# Replacing nanobody residues against a DUF1799 protein

The target is a DUF1799 domain-containing protein from Rhodobacterales, or possibly one domain of it: MALEEADRSFGLWAENLPALEAFFAVSNQWRVSPVFGGPPLWLGLDYAACRAAWDSAGIVITPELWAGFQTVEAAAKDALNSR

The starting binder is a nanobody (VHH): QVQLVETGGGLVQPGGSLRLSCTASGFYFLDPYMRWVRQAPGKGLEWLSGIEIGLDTTTYADSVKGRFTISRDNAKNTLYLQMNSLQPDDTAVYFCAAEVLEFSLSSISVEIKDYWGQGTQVTVSS

Predicted structure:
């Protein structure tokens, strides 16, 4: 019976939207390294700047939301660096 | 979902100038990577210039550096290509393109979607 999997899947859906919203609030805070003749290397978000932006926006970062945010950040970083 | 429309092409004499416009419509959550690409008759696609909107950084192909300038109007969601000192070998169809990150709520995944305009013809001829 896959009832436990359905419950966990619903929880992931509920968590994903807040993580994306937290990421969008700080999506301009990337650290980058220039690459001659090509697109930059995307290193990750500046977490101190992210904290300031979240505080100003009234977004409370719980440990669960933090984990979801870092998952989004990693996926976005990989996509940006594979261009 | 996202649409790009180029305007500003036409016939111009050698040494002349043109400004191309690319108006974006639709909705995207993150600032895209936008670029200009051209295709001369019987040739492949040639990347000319790009702008990382979120970083406000621009890059240029050597073939157009110093003659072409990419820019954006923050208020109008419009990308520009200012082309100066045009020569006959600049004759091509010019395309605007945008790479947009799209996110999935169901699996927290990211895809790159590439959107292209229809192109605008630039002809440099006496």
């Amino acid at each position: 019976m896959a009832l436990e999997e359905a419950d966990r899947s619903f929880g992931l859906w509920a968590e994903n939207l807040p993580a994306l919203e937290a990421f969008f609030a700080v999506s301009n805070q990337w650290r980058v390294s220039p690459v001659f003749g090509g697109p930059p290397l995307w290193l990750g978000l500046d977490y101190a700047a992210c904290r300031a932006a979240w505080d100003s926006a009234g977004i409370v970062i719980t440990p669960e939301l933090w984990a979801g945010f870092q998952t989004v950040e990693a996926a976005a970083k990989d996509a940006l660096n594979s261009r | 979902q996202v649409q790009l429309v180029e305007t500003g092409g036409g016939l111009v004499q050698p040494g002349g100038s043109l400004r191309l416009s690319c108006t974006a419509s639709g909705f995207y959550f993150l600032d895209p990577y936008m670029r200009w690409v051209r295709q001369a008759p019987g040739k492949g696609l040639e990347w000319l210039s790009g702008i990382e909107i979120g970083l406000d950084t621009t890059t240029y192909a050597d073939s157009v550096k110093g003659r072409f300038t990419i820019s954006r109007d923050n208020a109008k969601n419009t990308l520009y290509l200012q082309m100066n000192s045009l020569q006959p070998d600049d004759t091509a169809v010019y395309f605007c393109a945008a790479e947009v990150l799209e996110f999935s709520l169901s699996s927290i995944s990211v895809e790159i979607k590439d959107y292209w305009g229809q192109g605008t013809q630039v002809t440099v001829s006496s």

The target site includes a largely hydrophobic helical surface, with Leu20, Phe24, Val72, Ala75, Ala79 and Leu80. Strands contribute Val32 and Trp42, while Asn16 and Arg83 offer polar groups. Numbering is sequential along each chain, not by antibody convention, and CDR1, CDR2 and CDR3 are the binder's variable loops. All structures and binding outcomes here are computed, not measured.

## Glu52Met and Leu105Asp

The starting design, our first running best, has no reliable pose, so the contacts of its Glu52 (CDR2) and Leu105 (CDR3) are unknown. Is predicted binding lower or higher after Glu52Met and Leu105Asp?

Lower. The pose stays uncertain, so contacts cannot explain why.

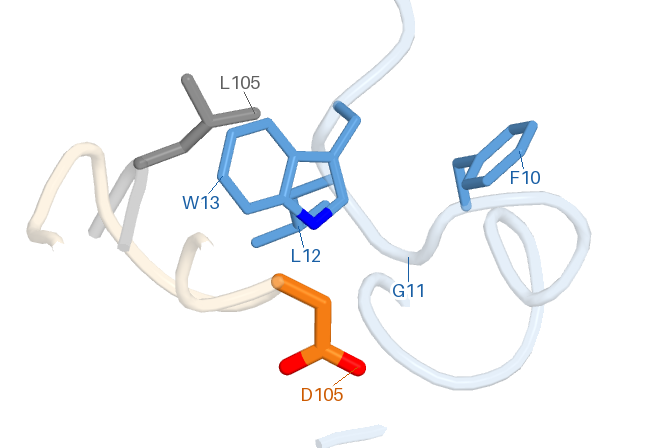
Leu105Asp (old side chain gray, new orange) with target Phe10 to Trp13 (blue), the old binder laid onto the new pose. Only one of the repeated predictions is pictured each time, with dashes for its possible hydrogen bonds; the text follows the consensus of the predictions, so the two can differ.

## Glu52Asn and Leu105Trp

The same binder positions now take a neutral amide and a large aromatic ring. Would you expect tighter or looser binding than the running best?

Looser, in the prediction, and again without a dependable pose to interpret.

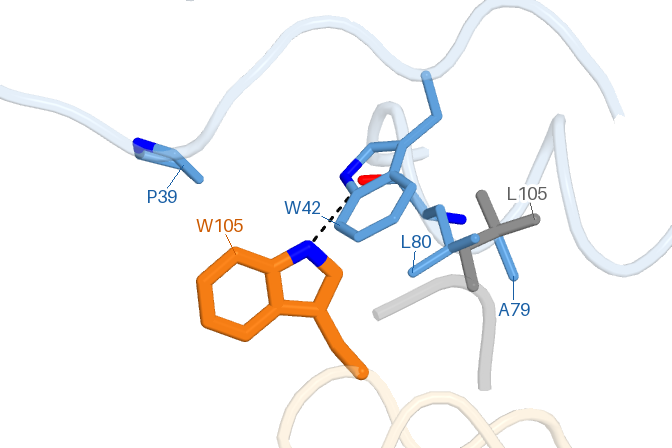
Leu105Trp with target Trp42 and Leu80, the old binder overlaid on the new pose.

## Phe29Met and Leu101Lys

This variant removes a ring from CDR1 and adds a charge to CDR3, at positions whose partners are unknown. Is it worth making?

Probably not; binding is predicted to fall. The binder's placement remains unresolved.

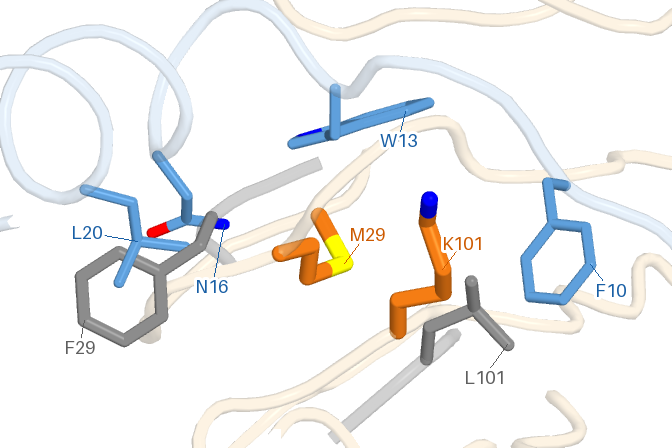
Phe29Met and Leu101Lys with target Trp13 and Leu20, the old binder overlaid on the new pose.

## Ser106Tyr and Ile108Leu

Two CDR3 residues without established contacts change, one gaining a ring and the other moving its branch point. Which better describes the variant, stronger or weaker?

A stronger predicted binder, and the new running best. A credible pose appears, with Leu108 nestled among target Asn16, Leu20, Gly68, Thr71 and Val72. Tyr106 touches target Leu12 and makes a backbone hydrogen bond to Asn16. Leucine may fit better between the helices, though the two replacements are not tested separately.

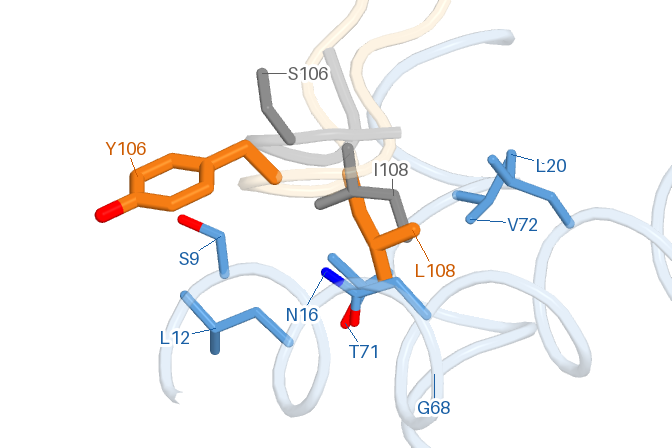
Ser106Tyr and Ile108Leu with target Leu12, Asn16, Leu20 and Val72.

## Glu99Asp and Leu108Ile

In CDR3, Glu99 meets target Arg83 through packing and a backbone hydrogen bond, while Leu108 lies against target Leu20 and Val72. Is predicted binding lower or higher with aspartate and isoleucine there?

Lower. The pose becomes uncertain despite Tyr106 remaining. This suggests that leucine's shape matters, although the shorter acid may contribute.

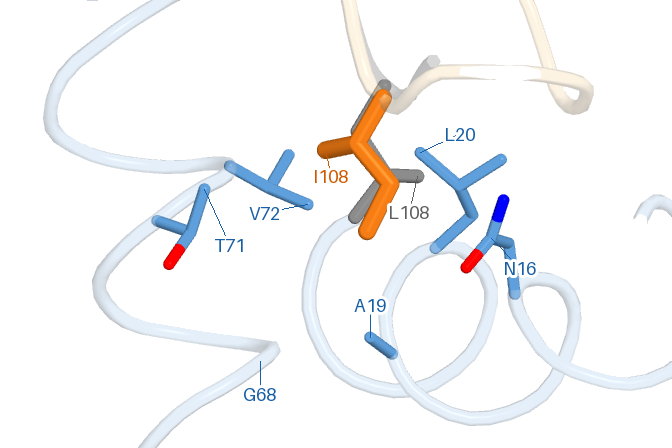
Leu108Ile with target Asn16, Leu20, Thr71 and Val72.

## Gly54Ala

Gly54 in CDR2 has no consistent target partner. Does adding a methyl group tighten or loosen binding?

Neither; predicted binding is about the same, and glycine stays. Alanine finds no steady partner either, and the packing gained and lost elsewhere may cancel out.

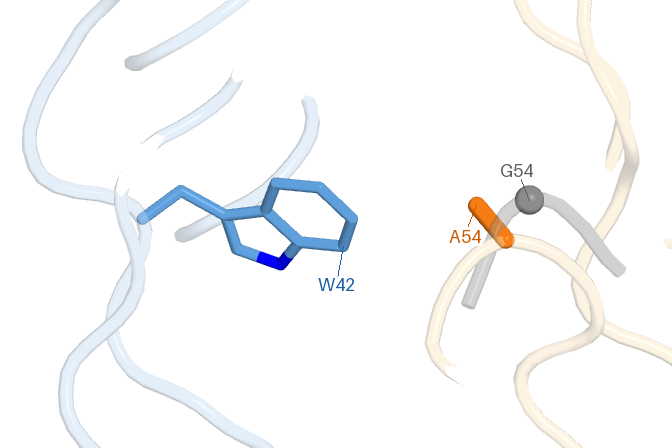
Gly54Ala with target Trp42.

## Glu99Asp and Leu108Tyr

Binder Glu99, beside target Arg83, is shortened again, and Leu108, between the target helices, becomes tyrosine. Is that worthwhile?

Probably not; predicted binding falls sharply, and no reliable pose remains. Since Glu99Asp costs less alongside isoleucine, the bulky, polar-tipped ring probably fits this hollow poorly.

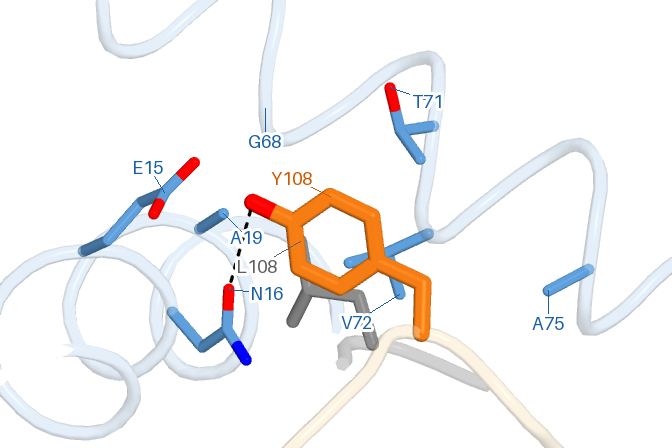
Leu108Tyr with target Asn16, Gly68, Thr71 and Val72.

## Val110Ile

Val110 in CDR3 rests on target Ala75 and Ala79. Does one extra carbon make a stronger binder or a weaker one?

A far weaker one, by prediction, with no trustworthy pose. Alanines let a partner approach a helix closely, so there may be no room for more than valine.

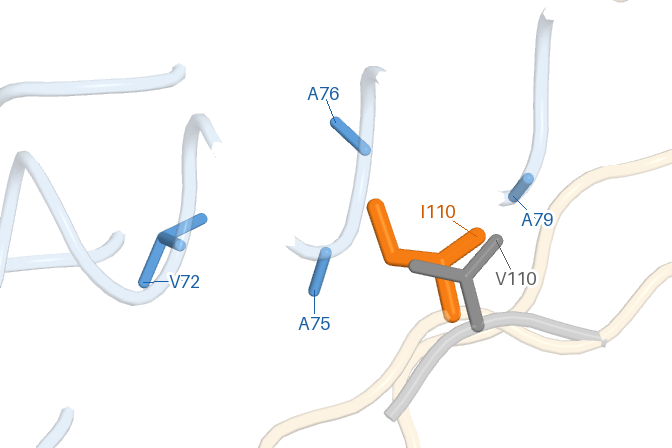
Val110Ile with target Val72, Ala75, Ala76 and Ala79.

## Pro32Gln

Pro32 in CDR1 only grazes target Arg83. Is predicted binding lower or higher with glutamine?

Higher, making this the running best. Gln32 lies against target Leu80, binder Tyr28 reaches target Leu17 and Leu20, and binder Glu99 forms a salt bridge with Arg83. Some other packing is lost, so the gain may come from the loops settling differently.

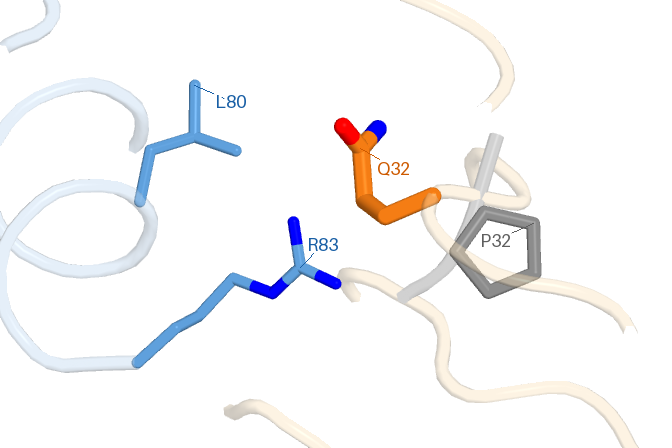
Pro32Gln with target Leu80 and Arg83.

## Leu105Phe and Ile112Leu

In CDR3, Leu105 touches target Leu17 and Leu20 and has a backbone hydrogen bond to Asn16. Binder Ile112 covers target Ala79 and Arg83. Would you expect phenylalanine and leucine to hold more tightly or more loosely?

More loosely, the prediction says. Phe105 adds target Trp13, but binder Leu112 and Val110 both lose Ala79. Poorer packing along that helix may outweigh the addition.

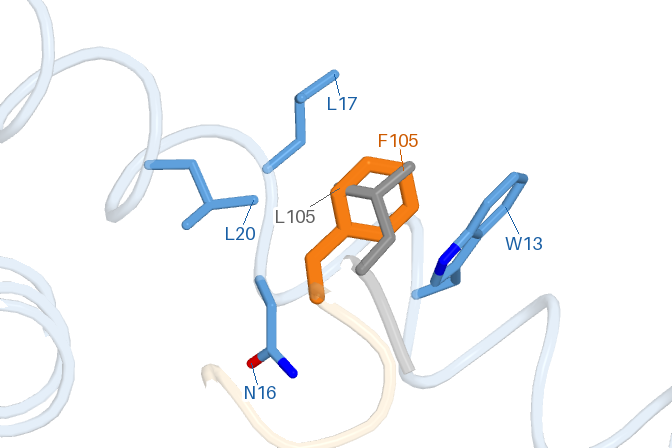
Leu105Phe with target Trp13, Asn16, Leu17 and Leu20.

## Tyr106Gly

Binder Tyr106 now leans on target Trp13 and retains its backbone bond to Asn16. Is removing the side chain worth it?

Not for binding; little change is expected, and tyrosine stays. Glycine loses Trp13 but keeps the hydrogen bond. The ring seems dispensable, pointing toward Leu108 as the likelier source of their earlier joint gain.

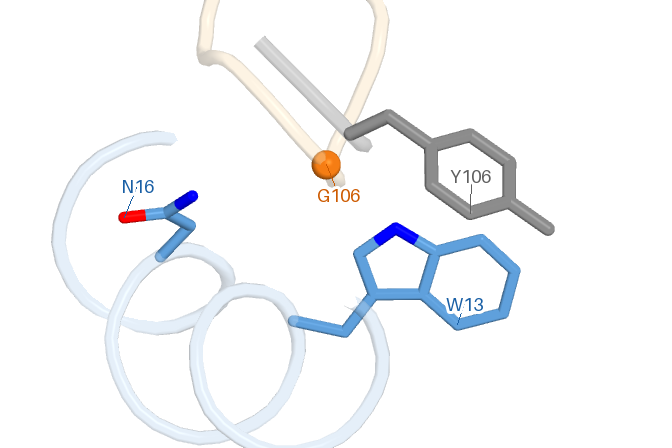
Tyr106Gly with target Trp13 and Asn16.

## Leu55Ile and Leu105Phe

Leu55 in CDR2 contacts target Val32, Pro40 and Trp42, while binder Leu105 sits by target Asn16, Leu17 and Leu20. Is the variant a stronger binder or a weaker one?

A weaker one, as modelled. Ile55 loses Pro40, Phe105 trades Leu20 for target Trp13, and both backbone bonds to Asn16 disappear. Either replacement could be responsible.

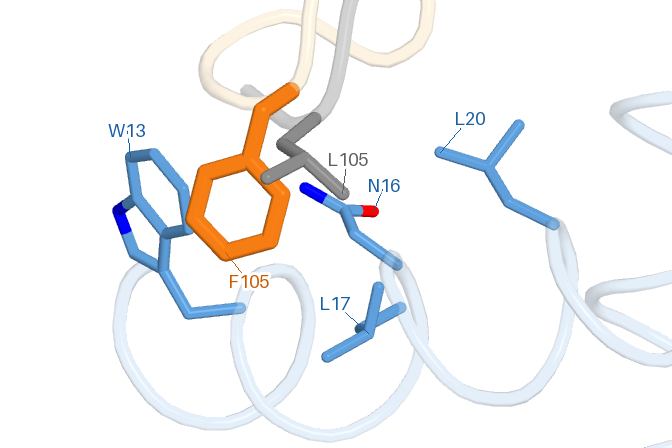
Leu105Phe with target Trp13, Asn16, Leu17 and Leu20.

## Gln32Pro and Ile112Leu

Binder Gln32 touches target Leu80, and binder Ile112 touches target Ala79 and Arg83. Is predicted binding lower or higher after these replacements?

Lower. Leu112 keeps both partners, but Pro32 has no steady contact, and binder Tyr28 and Leu30 lose packing. Undoing the helpful Pro32Gln could be enough to explain the decline.

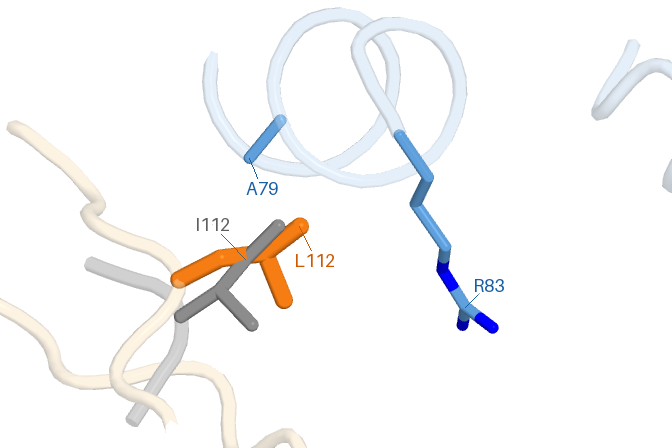
Ile112Leu with target Ala79 and Arg83.

## Gln32Pro and Leu55Ile

Proline again replaces binder Gln32 beside target Leu80, while isoleucine replaces Leu55 on target Val32, Pro40 and Trp42. Would you say binding tightens or loosens?

It is predicted to loosen. Pro32 lets go of Leu80, and Ile55 retains only Trp42. Branching nearer the backbone may limit its reach, though the proline could also account for the loss.

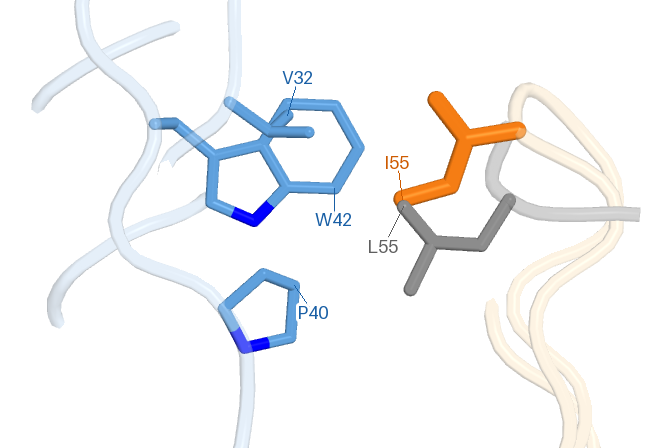
Leu55Ile with target Val32, Pro40 and Trp42.

## Glu52Asp and Leu108Glu

Binder Glu52 forms a salt bridge with target Arg83, and binder Leu108 fills the hollow between the helices. Is it worth shortening one and charging the other?

Probably not; a loss of binding is predicted. The pose shifts, Asp52 lacks the bridge, and Glu108 moves to target Gly11, Leu12 and Trp13. The backbone bonds to target Asn16 also go. Aspartate may be too short, and burying a charge among hydrophobic groups is generally costly.

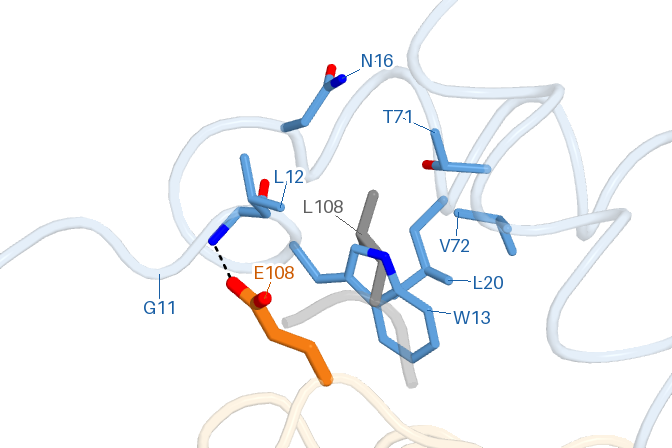
Leu108Glu with target Gly11, Leu12, Trp13, Leu20 and Val72.

## Asp31Pro and Gln32Pro

In CDR1, Asp31 has no stable target contact, while Gln32 touches target Leu80. Do adjacent prolines give a stronger binder or a weaker one?

A stronger predicted binder, which becomes the running best. Pro31 makes no steady contact, but Pro32 meets target Leu80 and Arg83. Binder Phe29 gains target Phe23, Ser27 and Trp30, as its neighbours Tyr28 and Leu30 give up contacts.

Restoring Pro32 alone would recreate an earlier, less favored design, so Pro31 appears to make the difference, perhaps by stiffening the loop in a useful shape.

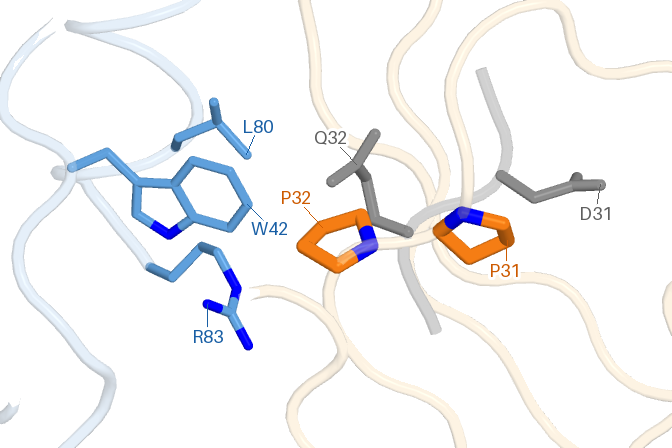
Asp31Pro and Gln32Pro with target Trp42, Leu80 and Arg83.

## Gly54Ala and Leu105Phe

Binder Gly54 now brushes target Val32 and Trp42, while binder Leu105 contacts target Trp13, Asn16, Leu17 and Leu20. Is predicted binding lower or higher when both grow?

Neither; it is essentially the same, so the running best stands. Ala54 packs against target Val32, Pro40 and Trp42, but binder Leu55 loses Pro40. Phe105 keeps the backbone bond to Asn16 and most of the packing. The added bulk seems mainly to redistribute contacts.

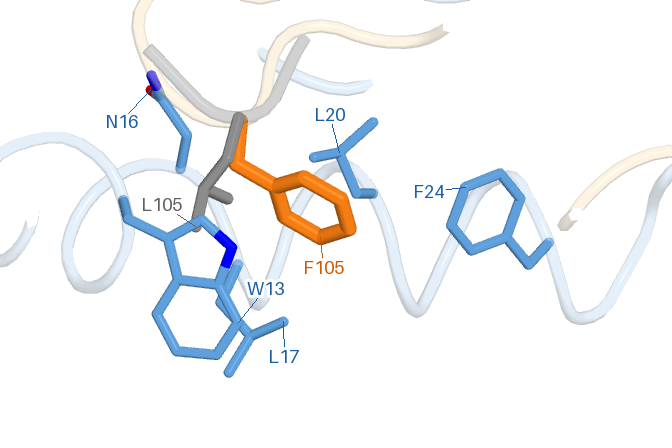
Leu105Phe with target Trp13, Asn16, Leu17 and Leu20.

## The design with Asp31Pro, Ser106Tyr and Ile108Leu

The overall best carries these three replacements: QVQLVETGGGLVQPGGSLRLSCTASGFYFLPPYMRWVRQAPGKGLEWLSGIEIGLDTTTYADSVKGRFTISRDNAKNTLYLQMNSLQPDDTAVYFCAAEVLEFSLYSLSVEIKDYWGQGTQVTVSS

It is predicted to bind far better than the starting design, with moderate confidence in the modelled interface.

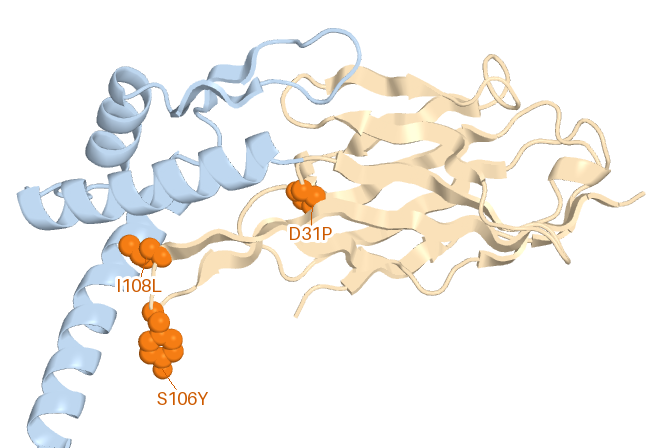
The final complex, with the target pale blue, the binder pale orange and the side chains changed from the start as orange spheres.

## What this target wants

The predictions favor closely fitted hydrophobic side chains from CDR3 along the target helices. Binder Leu108 sits by target Leu20 and Val72, while binder Val110 and Ile112 cover the surface around target Ala79. The binder's Leu101, Phe103 and Leu105 extend that packing. Its positions 105 and 106 make backbone hydrogen bonds to target Asn16, and 106 appears not to need a side chain.

Elsewhere, they favor glutamates at binder positions 52 and 99 to pair with target Arg83, and leucine at 55 against target Val32 and Pro40. In CDR1 they favor prolines at 31 and 32, with aromatic Phe29 against target Phe23 and Trp30.

They argue most clearly against isoleucine at binder position 110 and tyrosine at 108. Isoleucine or glutamate at 108, shorter acids at 52 and 99, Leu55Ile and Ile112Leu also look unpromising, though each appears only in paired replacements. No variant with an aromatic ring at 105 improves predicted binding.